Mutations in a minibinder against a putative pterin-4-alpha-carbinolamine dehydratase

The target is a putative pterin-4-alpha-carbinolamine dehydratase from a Nitrososphaerota archaeon.

Target sequence: MSVVKLLTKAKIESELKELDGWKLDRDFITKTFEFKTFMAGIRFVNDVAQIAEEEEHHPDIHIRYTTIRLSIQTHSEGGVTEWDIGLARRIENFLHQNPVTMR

Starting binder sequence: SNMTPEERLEMVIVETSKIIEYARELRNASPEERKDLLEVIERLIENVEERIAEGSPEERPVFEALLRRAEEVVAAQ

Backbone model:
Amino acid sequence: MSVVKLLTKAKIESELKELDGWKLDRDFITKTFEFKTFMAGIRFVNDVAQIAEEEEHHPDIHIRYTTIRLSIQTHSEGGVTEWDIGLARRIENFLHQNPVTMR
Amino acid sequence: SNMTPEERLEMVIVETSKIIEYARELRNASPEERKDLLEVIERLIENVEERIAEGSPEERPVFEALLRRAEEVVAAQ
């Protein structure tokens, strides 16, 4: 949609089919990651931070011990855009290429 | 759920501003674009209505006024 930056629910759900574990939560897309150790979770957070800086788009990052939850939206648009989907995809591509990071 | 009053107001302002922006685009939208615009407008309205329901007595009249104005623009299209 070249005119509308916010994605429809249908478009978001279609994109999320290829992003395992990501779900639509009102006006955010979210995923929760579980780690065996606190430091593995912190390493993941640093990797996500680096990706976010490169994309110039940043998630909310919630750290609870070994549980990390990412929530992404485009605040200036009031919801989920292609930019948010792109960030989630970048994070998943990184994890696919670096599986030991999760384990 | 941990938003400050200022952050809640900012979100309502952003949401209602986007409602107005998309409503004005309806006049020139193709049938498919119009369908997508109306879907996004409806979702934004629902988000604001939820913030109104959760709002303090001080917040609710302000949020309601912002939504009412945006809905007037939608109705005019």

All structures and binding effects described here are computed rather than measured.

Relative to the starting design, Glu39Thr/Glu50Tyr is predicted to strongly disfavor complex formation. In the binder's second helix, Glu39 originally rests against target Thr8, and Glu50 forms a salt bridge with target Arg26. The mutant gives up both negative charges, but it cannot be placed reliably on the target, so the cause remains unclear.

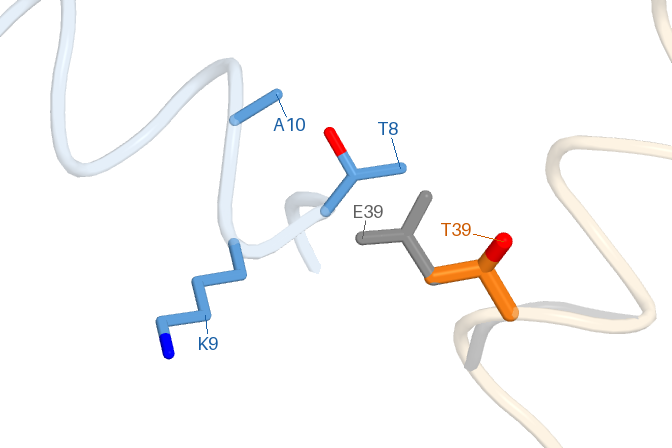
Glu39Thr overlaid on the starting pose near target Thr8, Lys9 and Ala10, with the old side chain gray, the new one orange and target residues blue. Each close-up shows one of several predicted models, with close polar atoms joined by dashes; a bond that most other predictions lack is treated as absent in the text.

On this prediction, Asn47Ile/Arg51Tyr would make binding much stronger. In the second helix, Asn47 only grazes the target, whereas Ile47 sits against target Arg26 and Asp27. Tyr51 replaces a salt bridge to target Asp27 with a hydrogen bond and lies against the same two residues. Covering them with aliphatic and aromatic surface may outweigh the lost charge pairs, which include binder Glu50 with target Arg26. Both mutations are carried forward.

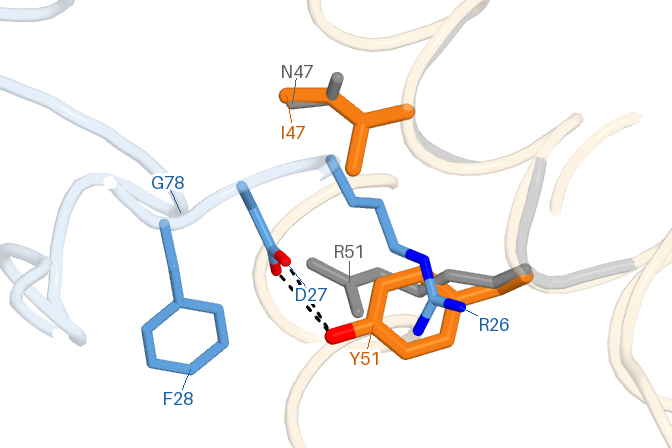
Asn47Ile/Arg51Tyr near target Arg26, Asp27, Phe28 and Gly78, with the old binder overlaid on the new pose.

For the Ser1Val/Val40Ser mutant, predicted affinity falls sharply relative to the best design so far. Binder Ser1 has no stable contact, but Val40 in the second helix meets target Val4 and Leu6. A small polar serine probably suits this hydrophobic patch poorly, although no dependable model of the complex emerges.

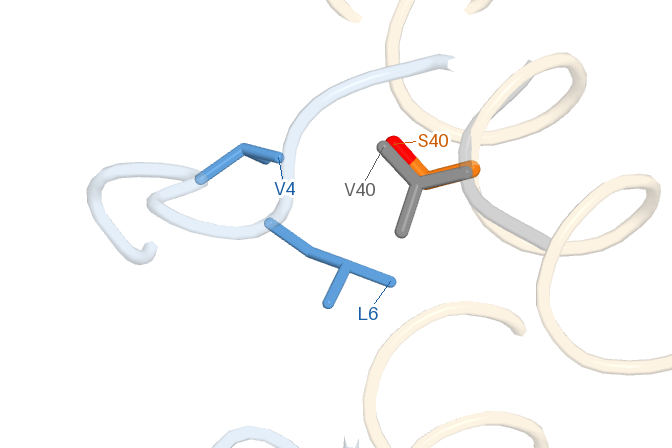
Val40Ser overlaid on the earlier pose near target Val4 and Leu6.

The binder with Ser1Val/Met3Leu is predicted to outbind the best design so far. In its N-terminal loop, Val1 gains a backbone hydrogen bond to target Asp25, and both new side chains lean on target Phe28, which Met3 only brushed. Branched hydrophobic groups plausibly suit this ring. The result also points to Val40Ser as the liability in the preceding mutant. Val1 and Leu3 are retained.

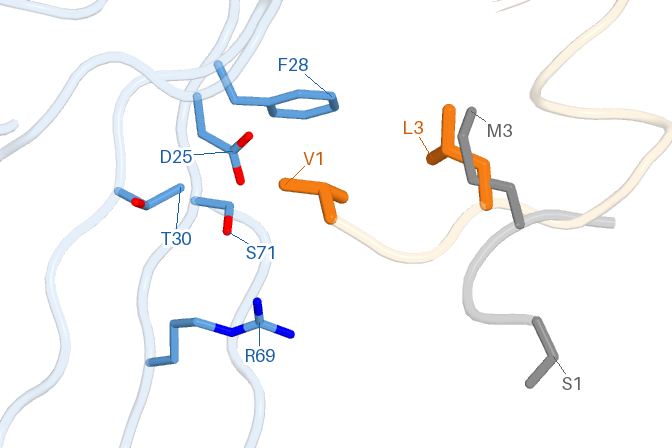
Ser1Val/Met3Leu near target Asp25 and Phe28, with the old binder overlaid on the new pose.

The computed binding outcome for Glu15Tyr/Ile47Arg, compared with the best design so far, is a large loss. Glu15 in the first helix lies by target Asp27 and Gly78, and binder Ile47 covers target Arg26 and Asp27. Tyrosine may crowd this site and arginine may repel target Arg26, but the mutant's placement is uncertain.

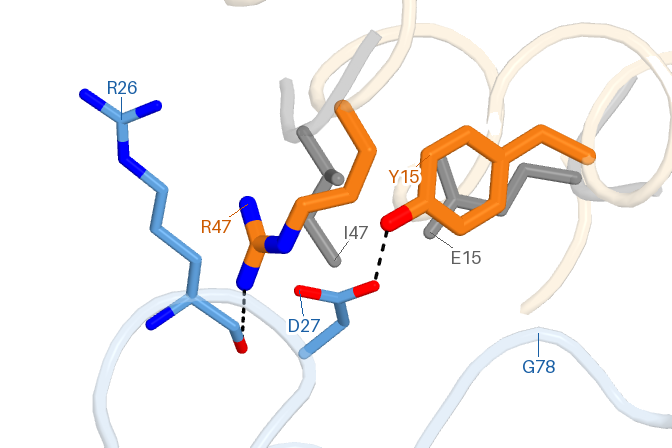
Glu15Tyr/Ile47Arg near target Arg26, Asp27 and Gly78.

Relative to the best design so far, Glu15Lys/Glu25Tyr/Ile47Lys is expected to strongly disfavor complex formation. Binder Glu25 has no persistent contact beforehand, and the new contacts cannot be assigned. Lys15 could in principle complement target Asp27, so the repeated exchange of binder Ile47 for a positive residue is a plausible cause, though it is not isolated.

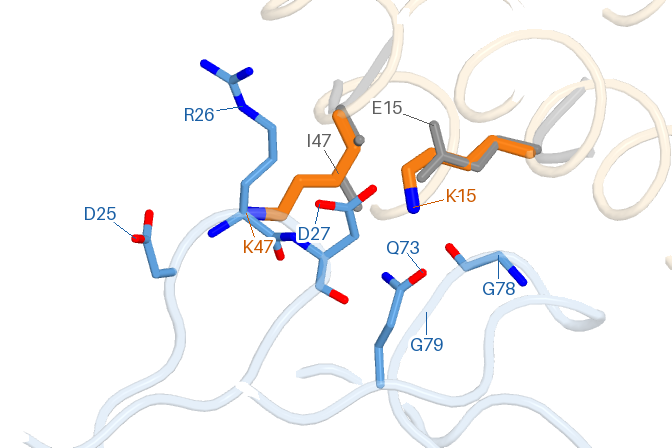
Glu15Lys/Ile47Lys overlaid on the earlier pose near target Arg26, Asp27 and Gly78.

On this prediction, Lys18Met/Tyr22Phe/Tyr51Val would make binding much weaker. The mutations remove the charge that pairs binder Lys18 with target Glu77, the hydroxyl of the lightly engaged Tyr22, and the ring that Tyr51 lays over target Arg26 and Asp27. Any of these may matter, and no reliable complex is obtained.

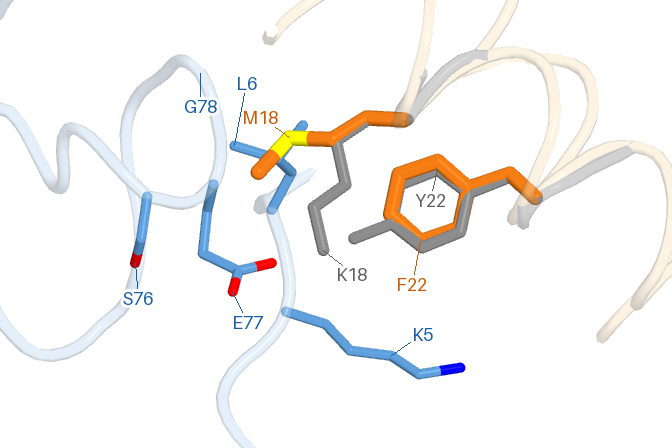
Lys18Met/Tyr22Phe overlaid on the earlier pose near target Lys5, Leu6 and Glu77.

For the Glu15Gln/Glu49Arg/Glu50Asp mutant, predicted affinity rises relative to the best design so far. Binder Glu15 holds a negative charge close to target Asp27, whereas neutral Gln15 hydrogen-bonds to that residue and to the backbone of target Gly78. Binder position 49 remains out of stable contact, and Asp50 still adjoins target Arg26. Trading repulsion for hydrogen bonds is a reasonable explanation, although the mutations are not tested separately. All three are carried forward.

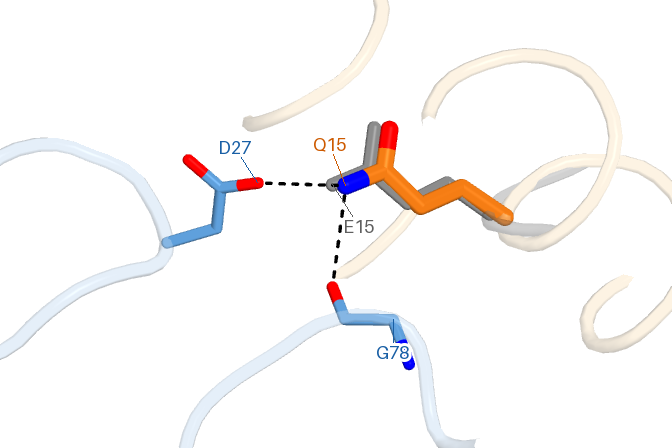
Glu15Gln near target Asp27 and Gly78.

The binder with Lys18Arg/Val40Ser is predicted to underperform the best design so far. Arg18 preserves the salt bridge to target Glu77 but not lysine's close packing. Ser40 loses target Val4 and only skims target Lys5 and Leu6. A new salt bridge from binder Asp36 to target Lys5 apparently fails to compensate, again suggesting that position 40 needs nonpolar surface.

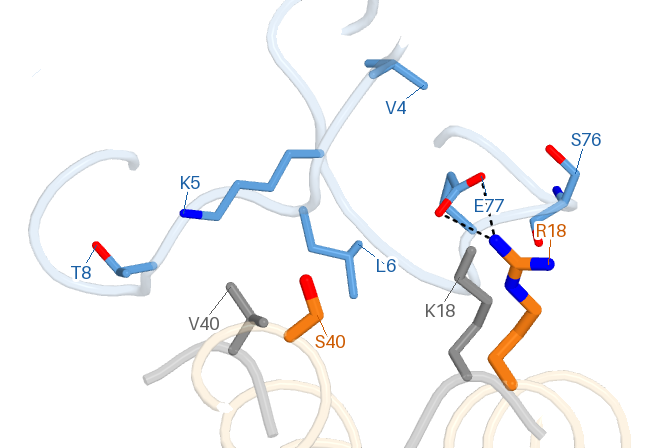
Lys18Arg/Val40Ser near target Val4, Lys5, Leu6 and Glu77.

The computed binding outcome for Glu10His/Met11Arg, against the best design so far, is a large loss. In the first helix, neither residue at position 10 engages the target steadily. Met11 fits against target Gln73, His75 and Gly78, and Arg11 exchanges these contacts for a salt bridge to target Asp27. Methionine's flexible, nonpolar packing may be worth more here than a charge pair.

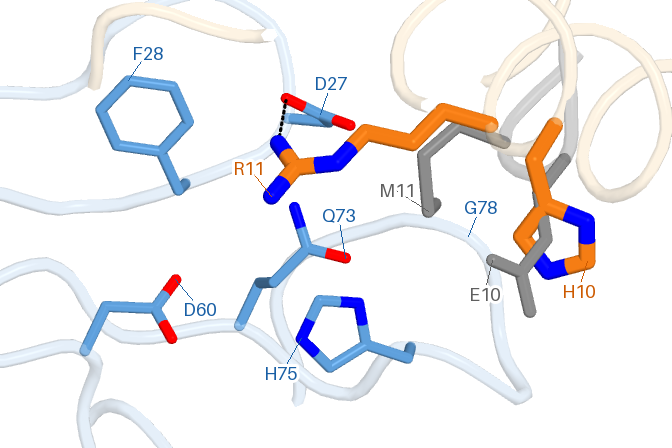
Glu10His/Met11Arg near target Asp27, Gln73, His75 and Gly78.

Relative to the best design so far, Asn28Tyr/Ala29Leu/Glu54Ala is predicted to disfavor complex formation. Binder positions 28 and 29 lose their faint contact with target Met1 despite growing larger. Ala54 cannot replace the salt bridge that Glu54 now makes with target Arg26, and binder Tyr51 also loses its packing there. A looser hold on this arginine may explain the decline.

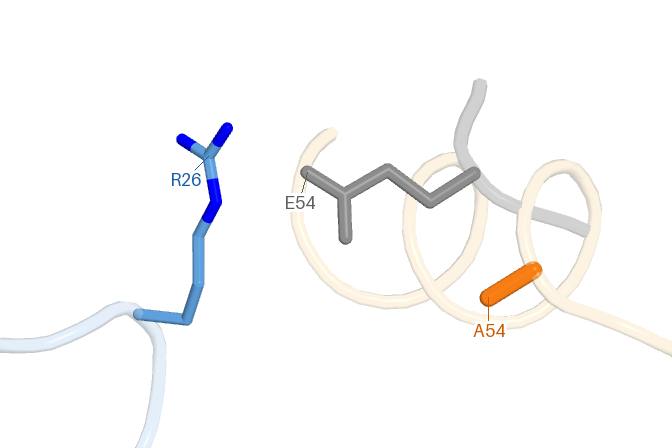
Glu54Ala near target Arg26.

On this prediction, Glu10His/Leu37Ala would leave binding about the same. Binder His10 remains disengaged, which suggests that Met11Arg drove the earlier loss. Ala37 gives up leucine's contact with target Val4, while binder Tyr22 moves its hydrogen bond from target Glu77 to the backbone of target Leu6, and binder Val14 reaches target Glu77. Such gains and losses may cancel, and neither mutation is kept.

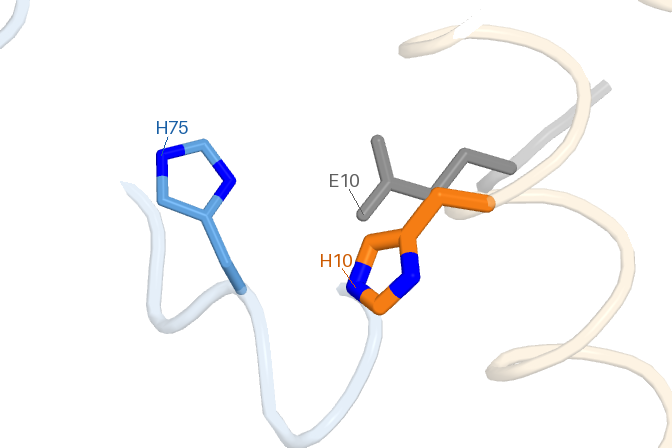
Glu10His near target His75.

For the Leu3Glu/Leu37Ile/Arg43Gln mutant, modelled affinity falls steeply relative to the best design so far. The binder shifts, with positions 1 and 3 leaving target Phe28 and Ile37 missing target Val4. Binder Arg43 hydrogen-bonds to the backbone of target Arg26, whereas Gln43 bonds to that of target Leu7 and Lys9. A carboxylate's poor match to the aromatic ring and the relocated hydrogen bonds could both contribute.

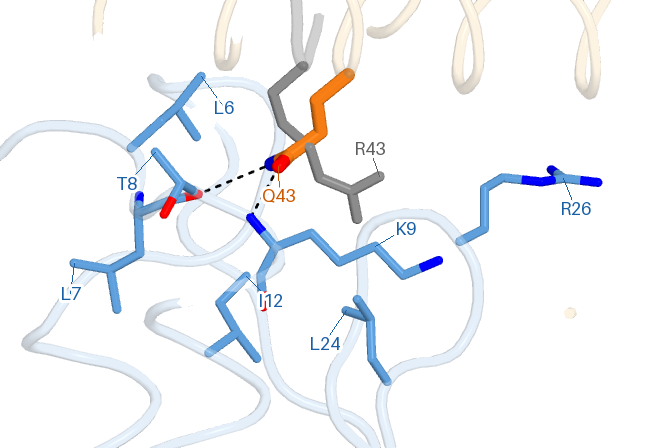
Arg43Gln near target Leu7, Thr8, Lys9 and Arg26.

The binder with Gln15Gly/Tyr51Asn is predicted to fall far short of the best design so far. Both original residues hydrogen-bond to target Asp27. Glycine has no side chain and tends to destabilize helices, while asparagine lacks tyrosine's reach and broad surface, which may be why no well-defined complex results.

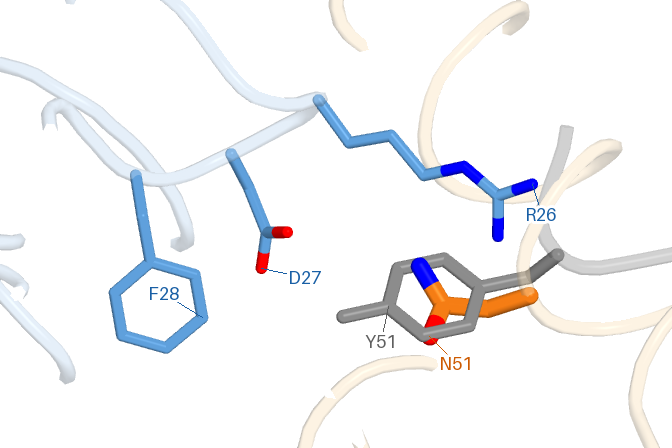
Tyr51Asn near target Arg26, Asp27 and Phe28.

The computed binding outcome for Met11Leu/Glu21Gln, compared with the best design so far, is essentially a wash. Binder Leu11 retains target His75 and trades target Gln73 and Gly78 for Phe28, while binder position 21 stays marginally in touch with target Ser2. Position 11 thus appears to tolerate another hydrophobic residue. The mutations are not adopted.

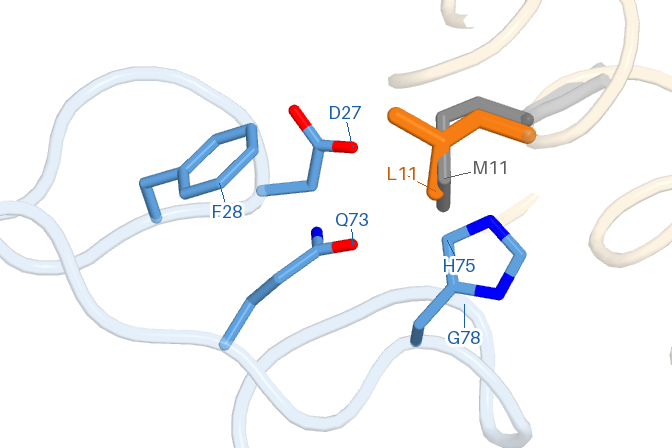
Met11Leu near target Phe28, Gln73, His75 and Gly78.

Relative to the best design so far, Glu39Leu/Asp50Ala/Glu54Asn is expected to strongly disfavor complex formation. Binder Glu39 makes only glancing contact with target Thr8, but Asp50 and Glu54 both engage target Arg26. Removing negative charge around this arginine is a likely cost, although the mutant's own contacts are unresolved.

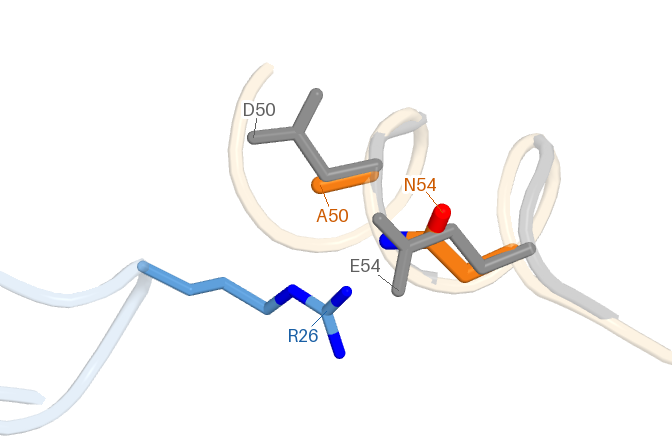
Asp50Ala/Glu54Asn overlaid on the earlier pose near target Arg26.

On this prediction, Lys18Ala/Leu44Tyr would make binding much weaker. Binder Ala18 loses the salt bridge to target Glu77. Binder Tyr44 keeps leucine's contact with target Leu6, reaches target Gly79 and hydrogen-bonds to the backbone of target Val80, but binder Glu25 and Val40 part from target Ser2 and Val4, respectively. The missing charge, or displacement by the larger ring, may outweigh the new contacts.

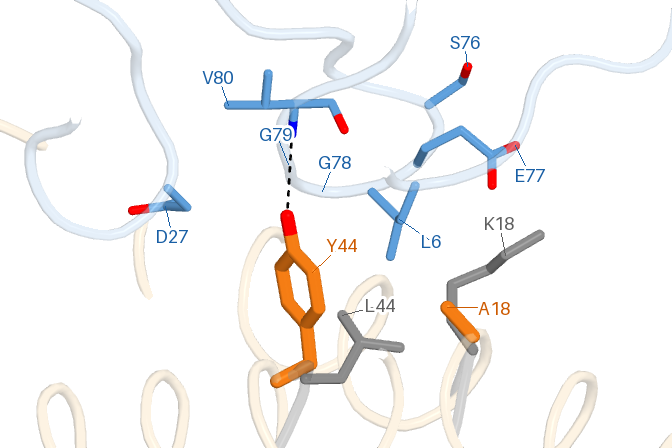
Lys18Ala/Leu44Tyr near target Leu6, Glu77, Gly79 and Val80.

The best design overall carries Ser1Val/Met3Leu/Glu15Gln/Asn47Ile/Glu49Arg/Glu50Asp/Arg51Tyr. It is predicted to bind far better than the starting design, through a confidently modelled interface.

Final binder sequence: VNLTPEERLEMVIVQTSKIIEYARELRNASPEERKDLLEVIERLIEIVRDYIAEGSPEERPVFEALLRRAEEVVAAQ

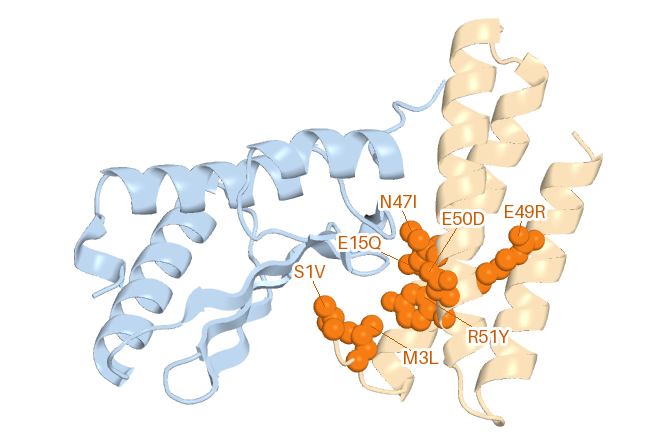
The final complex, with the target pale blue, the binder pale orange and side chains that differ from the start as orange spheres.

The predictions favor a binder that surrounds target Arg26 and Asp27 with a branched hydrophobic residue at position 47, a hydrogen-bonding aromatic at 51, a neutral amide at 15 and acidic residues at 50 and 54, alongside a backbone contact from binder Arg43. They also favor nonpolar side chains at binder positions 1 and 3 against target Phe28, at 11 beside target His75, and at 40 and 44 over target Leu6, with lysine at 18 facing target Glu77. Changes to avoid include positive charge at binder positions 11 or 47, serine at 40, glutamate at 3, smaller residues at 51 and loss of charge at 18 or 54. Most of these preferences are inferred from combined mutations.